A nanobody against a Uma2 family endonuclease

An isoleucine sits in a surface loop of the Uma2 family endonuclease from an Anaerolineae bacterium, with a second isoleucine, a proline and a lysine close by. This largely greasy patch is where our 126-residue nanobody is modelled. Every structure and outcome here is a computed prediction, and none comes from an assay.

Target sequence, possibly a single domain: MTVQQQLITAAQFWSMASLASDKQHELVKGELIEMPPPNRVNSILAAFLVYALRKHIEEAEIEGYVLGADGGYTLSEMDVRVPDVSFIFKSRLPNPADREAIIAPDIAVEVISPSETPRLVHEKTALYLQAGTSLVWNIYPEDKIVEVWTSGDSNTLRMQMLDSTHTLTGGIILPKFSVAIDLIFKQIIP

Starting nanobody: QVQLVESGGGLVQAGGSLRLSCAASGRTDRILVVGWFRQAPGKEREIVGAILTRIGDTYYADSVRGRVTISRDYAQNTVYLQMNSLKPEDTAVYYCAAAGPSDDESVTEESLYNYWGQGTQVTVSS

Computed backbone of the complex, before any changes:
């Protein structure tokens, strides 16, 4: 018997019975990957960031969507990823119901669990940026740090590591957005 | 990549008006900021103003505040610099410049901008 993984497209992914499952899935280079159950710490931090982003775009009268952990993006014909939080300008997503449209968020936020290897984190970050995401925020609850990733020159990536003494900003995507990193991690203090 | 072409320069009398255009072509979907710079003979190049392409927010240098307006036409991938009440001190070569994603928020710094036009001459006579 030959063991093989049949690759599927994003279109096939969206049409599959994954819609009838209690489990969240991603499509990684054509392979269907079942995601681990979300943990409560990640959910608390994601909810706070949804609030911070929604509050900001309402106050600044910015036309955009803020998505929680259930909103997936078709990043290529073979990749569908689901960030913990995301932001996308409405002008870039004229039909939010079209899940098959190839589009990356403007900002992707991942709350990194201890079980995730640096390789997997870096692959996902690179995929977002390659697909057109402008900023990726990787949040490490145990270390109380935030990595801010952007595209650099000549197909390079740049990362800035921030700790509780710093402020997380929206760069040129959301230039007046700011939140103290200390405030982010205070959300999970017992 | 991105190509930027300025147009609309020329000779104008003091107190007059002029509109410069910056037409962008190529991979314009990644342009997040467009800036206008100018360089007078023998001086360093300086910011005139900038526009954030997603939200439309603008910045203007103090030397031109109240006299210039930056706008864009999304359908034509064109950014305009409207200059009014022109002074002889405004005589310079005007450049448009563009940048993509960056963790740097300083729209006034030349180092933010990856793409530059070739410039257009504006001459204001007394």
């Amino acid at each position: 018997m030959t063991v093989q993984q049949q690759l599927i497209t994003a279109a096939q992914f969206w049409s599959m019975a994954s819609l009838a499952s209690d489990k969240q899935h991603e499509l990684v280079k054509g392979e269907l990957i079942e995601m681990p159950p979300p943990n409560r710490v990640n959910s608390i931090l994601a909810a706070f960031l949804v609030y911070a982003l929604r509050k900001h775009i309402e106050e600044a009268e910015i036309e955009g969507y803020v998505l929680g952990a259930d909103g997936g993006y078709t990043l290529s014909e073979m990749d569908v990823r689901v960030p913990d939080v995301s932001f996308i300008f409405k002008s870039r997503l004229p039909n939010p119901a079209d899940r098959e449209a190839i589009i990356a968020p403007d900002i992707a936020v991942e709350v990194i669990s201890p079980s995730e290897t640096p390789r997997l984190v870096h692959e996902k970050t690179a995929l977002y940026l390659q697909a057109g995401t402008s900023l990726v925020w990787n949040i490490y609850p145990e270390d109380k740090i935030v990595e801010v990733w952007t595209s650099g020159d000549s197909n390079t990536l740049r990362m800035q590591m921030l700790d509780s003494t710093h402020t997380l900003t929206g760069g040129i995507i959301l230039p007046k957005f700011s939140v103290a990193i200390d405030l982010i991690f205070k959300q999970i203090i017992p | 990549q991105v190509q930027l072409v300025e147009s609309g320069g020329g000779l104008v009398q003091a107190g007059g008006s002029l509109r410069l255009s910056c037409a962008a072509s190529g991979r314009t979907d990644r342009i997040l900021v467009v800036g206008w710079f100018r360089q007078a003979p023998g001086k360093e190049r300086e910011i005139v103003g900038a526009i954030l392409t997603r939200i439309g927010d603008t910045y203007y240098a103090d030397s031109v505040r109240g006299r210039v307006t930056i706008s864009r036409d999304y359908a034509q991938n064109t950014v305009y610099l409207q200059m009014n009440s022109l002074k002889p001190e405004d005589t310079a070569v005007y450049y448009c410049a563009a940048a993509g994603p960056s963790d740097d928020e300083s729209v006034t710094e030349e180092s933010l901008y990856n793409y530059w036009g070739q410039g257009t001459q504006v001459t204001v006579s007394s």

Numbering runs sequentially along each chain, without an antibody scheme. Initially, the binder's CDR1 loop lays Leu32 against the target's Ile172 and Ile173, CDR2 covers the target's Ile62, Phe89 and Pro175, and CDR3 reaches its Ser134 and Thr169. A script picks the substitutions, always in the binder. Each candidate is compared with the reference, the best design so far.

What do Arg54Lys, Gly100Ala and Asp104Lys do together? Result: the candidate is predicted to bind much more weakly. In the reference, CDR2's Arg54 rests on the target's Phe89 and forms a salt bridge with its Asp106, while CDR3's Gly100 and Asp104 graze the target's Ile172. Lysine keeps the charge at 54 but lacks arginine's flat tip, which may matter against a ring. No reliable pose emerges, so the cause is open.

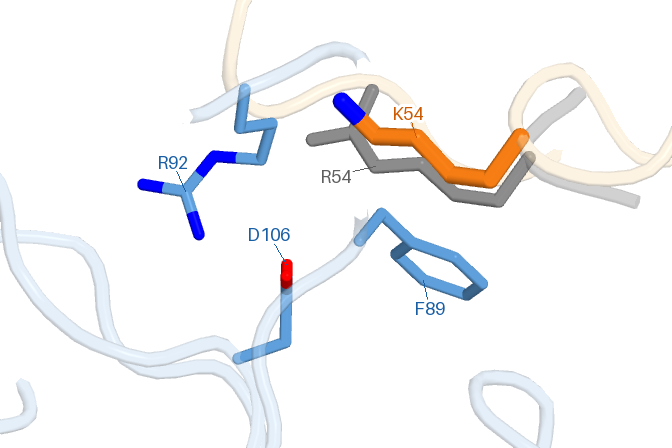
Arg54Lys beside the target's Phe89, Arg92 and Asp106, with the old side chain gray, the new one orange and target residues blue. Here and below, any dashes link polar atoms that lie close in one sampled model; only those that persist from model to model count as bonds in the text.

How do Arg30Asn, Ile55Arg and Glu105Asp fare? Result: they come out far behind in the prediction. CDR2's Ile55 normally nestles among the target's Ile62, Phe89 and Pro175, plausibly a poor home for a charge. CDR1's Arg30 makes only glancing contact, and CDR3's Glu105 hydrogen-bonds to the target's Thr169. The candidate's own placement is uncertain.

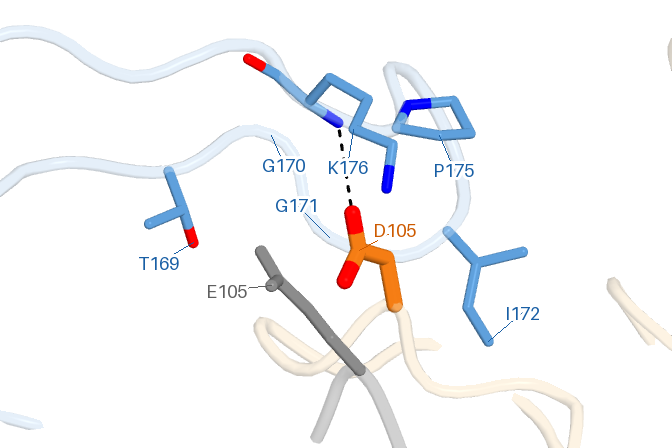
Glu105Asp near the target's Thr169, Gly171 and Pro175.

What about Arg30Thr, Pro101Leu and Asp104Trp? Result: the calculation strongly disfavors them, and finds no dependable pose. CDR3's Pro101 lies against the target's Ser134, whereas the other two positions scarcely meet the target. Losing proline's rigidity while adding a bulky tryptophan could reshape the loop.

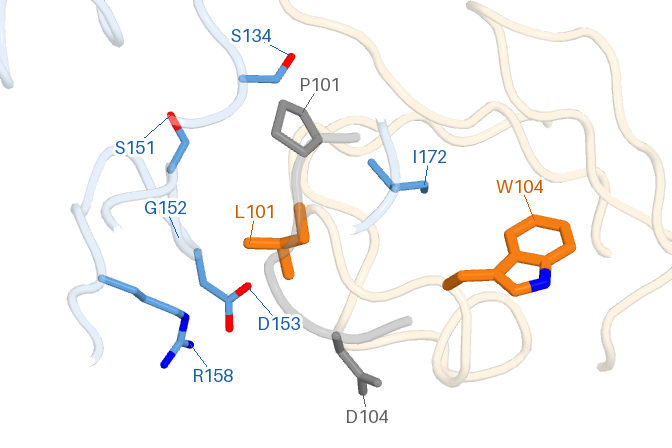
Pro101Leu and Asp104Trp with the target's Ser134, Arg158 and Ile172.

Where do Leu52Asn, Asp57Asn and Gly100Val lead? Result: the candidate scores far below the reference. In CDR2, Leu52 sits on the target's Pro175 and Asp57 brushes its Lys176. The asparagines make a greasy contact polar and remove a charge that complements the lysine. Either might hurt, as might valine's bulk, but there is no trustworthy pose to check.

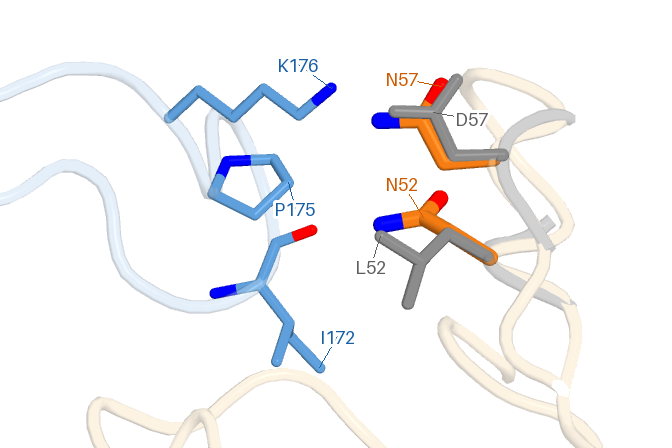
Leu52Asn and Asp57Asn, overlaid on the earlier pose, near the target's Ile172, Pro175 and Lys176.

What happens with Arg54Val, Asp103Ser and Glu105Lys? Result: they are predicted to diminish binding sharply. Valine cannot reproduce Arg54's salt bridge, lysine reverses the charge of the side chain bonded to the target's Thr169, and serine replaces a CDR3 acid at the fringe of the target's Arg158. With the complex poorly defined, these effects cannot be separated.

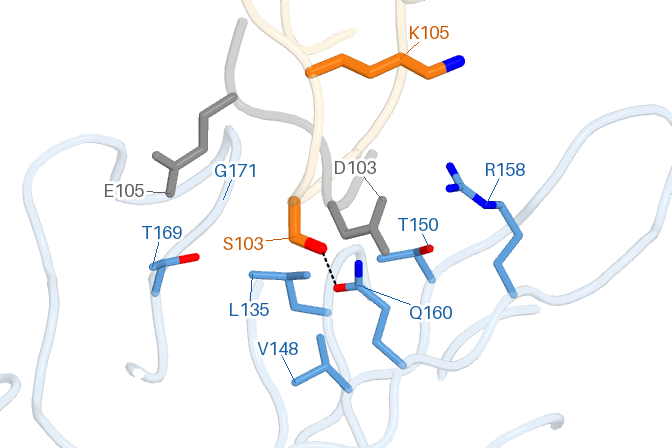
Asp103Ser and Glu105Lys with the target's Thr150, Arg158 and Thr169.

How do Leu52Phe, Asp57Glu and Glu105Asp compare? Result: the candidate is predicted to bind more tightly and becomes the reference, carrying all three forward. Phe52 spans the target's Ile172 as well as Pro175, as suits a broad ring on a hydrophobic patch. Glu57, one carbon longer than aspartate, now lies along the target's Lys176 and forms a salt bridge with it. Asp105 gives up the target's Thr169 and Gly171 for its Pro175.

Elsewhere, the binder's Val33 gains contact with the target's Ile172, and its Arg54 settles against the target's Arg92 while losing the bridge to Asp106. The credit belongs to the set.

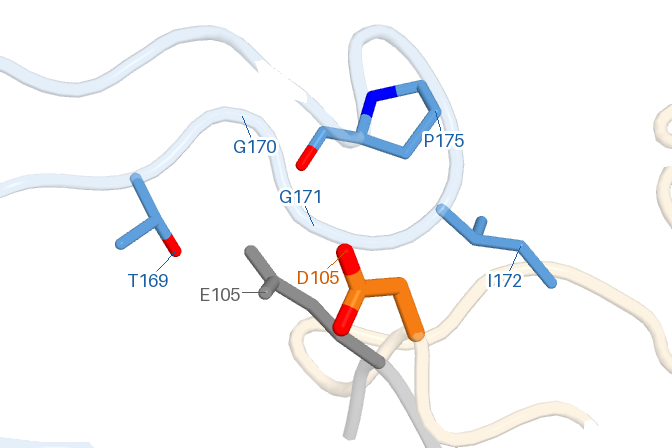
Glu105Asp beside the target's Thr169, Gly171 and Pro175.

What follows from Phe52Leu, Ser102Arg and Asp105Glu? Result: this combination falls far behind in the prediction. Leu52 and Glu105 both touch the target's Pro175, but position 52 no longer reaches its Ile172. CDR3's Ser102 had a backbone-to-backbone hydrogen bond with that isoleucine; Arg102 instead pairs with the target's Asp153, near the like charge of its Arg158. The binder's Val33 and Glu57 also lose packing. A new salt bridge apparently cannot offset a looser fit.

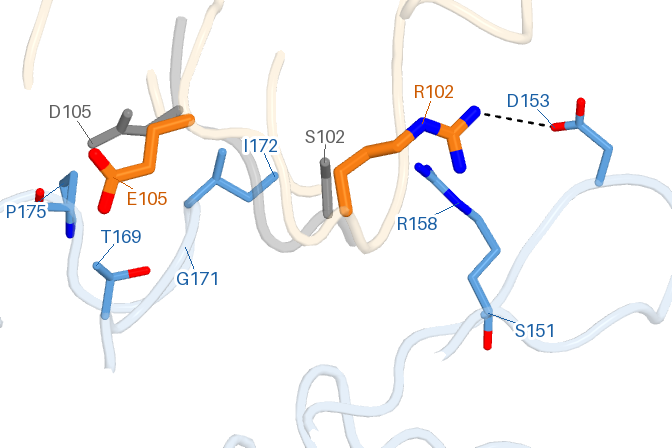
Ser102Arg and Asp105Glu with the target's Asp153, Arg158, Ile172 and Pro175.

What do Arg54Leu and Asp105Glu bring? Result: predicted binding is much weaker, with no convincing pose. Arg54 had been lying against the target's Phe89 and Arg92, and Asp105 against its Pro175. Leucine removes a possible repulsion between the arginines, but may lack the reach to keep that packing.

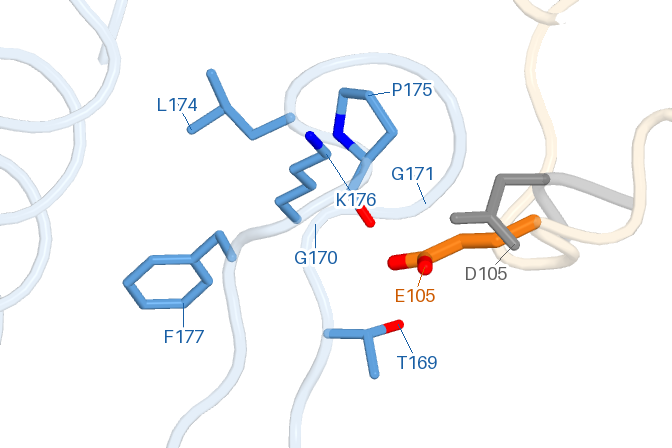
Asp105Glu near the target's Gly171, Pro175 and Lys176.

And Arg54Leu paired with Ser102Gly? Result: the pair scores well below the reference and cannot be placed with confidence. Glycine could still make Ser102's backbone bond to the target's Ile172, though it may loosen the loop. Leu54 is shared with the previous candidate, which casts suspicion on it without isolating it.

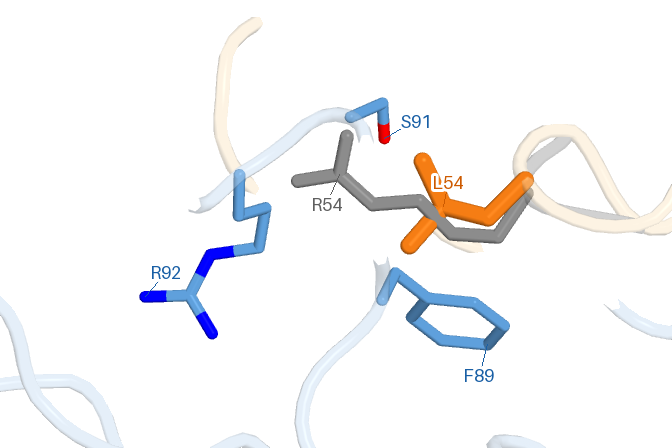
Arg54Leu beside the target's Phe89, Ser91 and Arg92.

How does the calculation treat Leu32Gln, Phe52Ser and Pro101Met? Result: it disfavors them heavily. Leu32 and Phe52 together cover the target's Ile172, Ile173 and Pro175, and polar replacements probably cover them poorly. Methionine also removes the proline next to the target's Ser134. No clear binding arrangement is found.

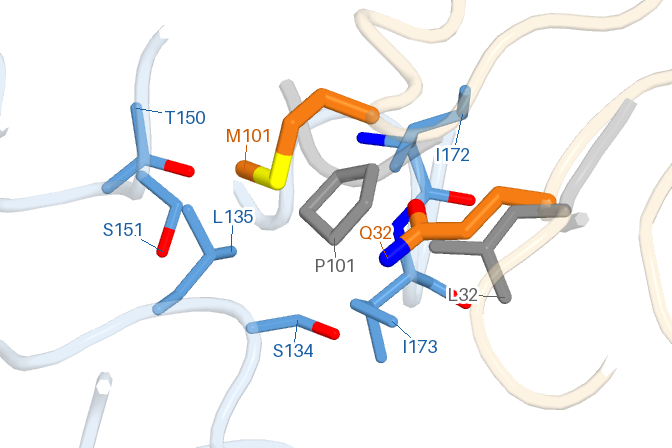
Pro101Met and Leu32Gln, overlaid on the earlier pose, with the target's Ser134, Ile172 and Ile173.

What is the effect of Arg54Gly and Glu57Tyr? Result: a large predicted drop in binding. Glycine leaves no side chain to meet the target's Phe89, and neutral tyrosine cannot form a salt bridge with its Lys176. Both losses are plausible causes, although the new pose is unresolved.

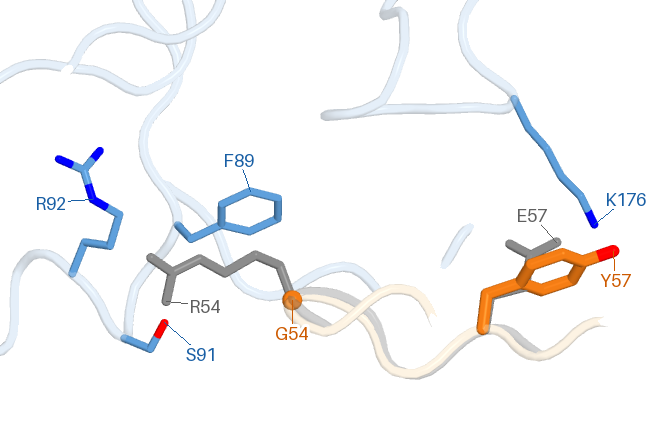
Arg54Gly and Glu57Tyr, overlaid on the earlier pose, near the target's Phe89, Arg92 and Lys176.

Where do Leu32Asn and Ser102Trp land? Result: far behind the reference in the prediction, without a reliable pose. Asparagine puts a polar amide where leucine met the target's Ile172 and Ile173. Tryptophan may crowd the close approach that Ser102's backbone bond requires.

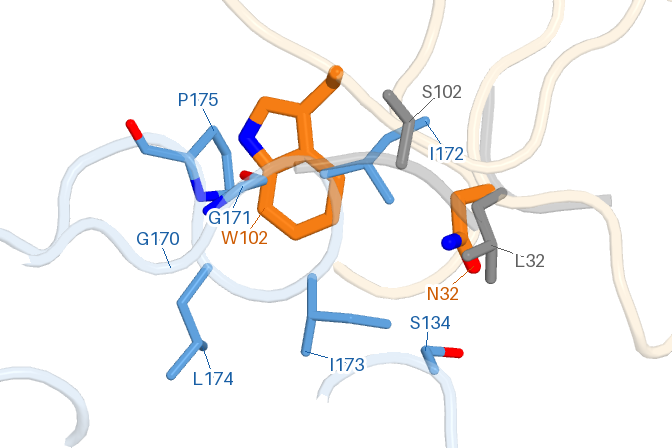
Ser102Trp and Leu32Asn, overlaid on the earlier pose, with the target's Ile172, Ile173 and Pro175.

What comes of Arg54Trp, Glu57Asp and Asp103Ser? Result: the candidate is predicted to bind far more weakly. Tryptophan is flat like arginine's tip but bulkier, and aspartate shortens the reach toward the target's Lys176. Serine removes the salt bridge that Asp103 makes with the target's Arg158 in this reference. The pose is too uncertain to apportion blame.

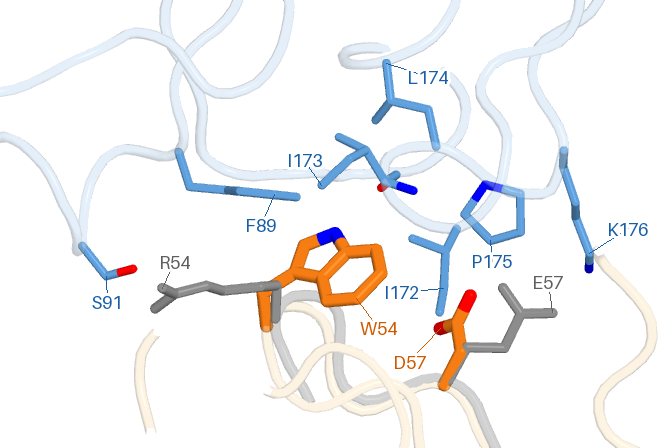
Arg54Trp and Glu57Asp, overlaid on the earlier pose, near the target's Phe89, Pro175 and Lys176.

How do Asp103Ala and Asp105Asn perform? Result: they are predicted to boost binding, and both pass into the new reference. Ala103 surrenders the bridge to the target's Arg158 and lightly touches a patch that includes its Leu135, Val148 and Thr150. Asn105 stays on the target's Pro175, adds contact with its Gly171 and hydrogen-bonds to the proline's backbone. An amide can donate a hydrogen bond where a carboxylate cannot, and shedding charge may make both positions easier to bury. Neither substitution is tested alone.

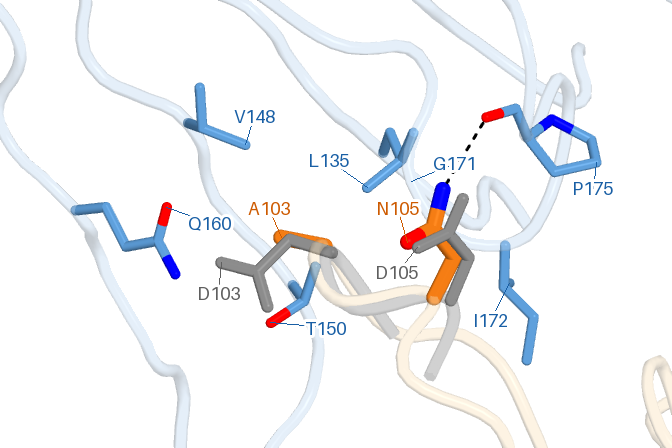
Asp103Ala and Asp105Asn with the target's Leu135, Val148, Gly171 and Pro175.

What about Leu32Ala, Ala99Phe and Pro101Leu? Result: the candidate scores far below the reference, with no well-defined pose. Alanine probably covers less of the target's Ile172 and Ile173. In CDR3, phenylalanine adds bulk where Ala99 only skims the target's Ile172, and leucine displaces the proline facing its Ser134.

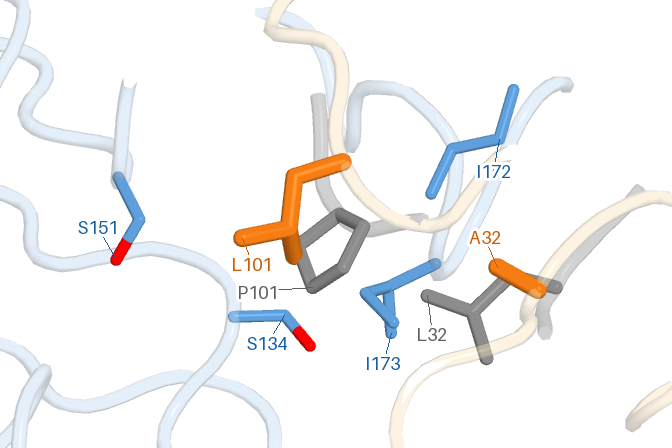
Pro101Leu and Leu32Ala near the target's Ser134, Ile172 and Ile173.

The best design overall differs from the start by Leu52Phe, Asp57Glu, Asp103Ala and Glu105Asn. It is predicted to bind much more tightly than the starting nanobody, with moderate confidence in the modelled interface.

Final sequence: QVQLVESGGGLVQAGGSLRLSCAASGRTDRILVVGWFRQAPGKEREIVGAIFTRIGETYYADSVRGRVTISRDYAQNTVYLQMNSLKPEDTAVYYCAAAGPSADNSVTEESLYNYWGQGTQVTVSS

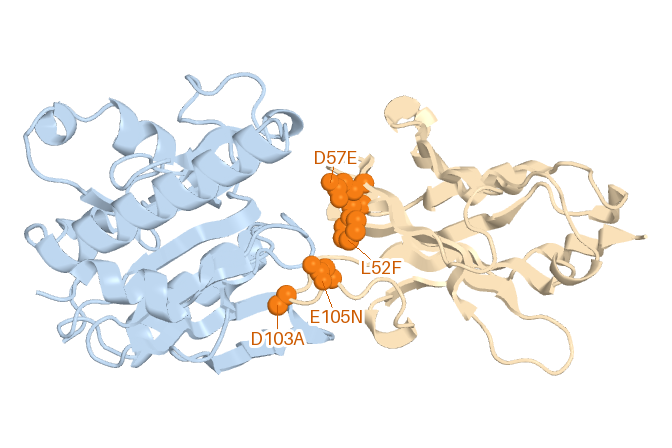
The final complex, with the target pale blue, the binder pale orange and side chains that differ from the start as orange spheres.

So what does this target want? The predictions favor hydrophobic cover for its Ile172, Ile173 and Pro175, supplied by the binder's Leu32, Val33 and Phe52, with the binder's Ile55 extending that cover to the target's Ile62 and Phe89. At the edges they favor an acid at binder position 57 long enough to reach the target's Lys176, and arginine at 54 against its Phe89, despite the nearby positive charge. The binder's Arg30 adds a hydrogen bond to the backbone of the target's Gly132. In CDR3, the preferred pattern is proline at 101, a serine at 102 whose backbone meets the target's Ile172, a small alanine at 103 and a neutral amide at 105.

The predictions argue against polar or charged side chains on the hydrophobic patch, extra bulk at binder positions 99 to 102, and replacing the binder's Leu32, Arg54 or Pro101. Because substitutions always come in groups, these are leads rather than rules for single positions. Salt bridges alone look like a poor guide: both favored candidates give one up while gaining contact around the target's Ile172 and Pro175.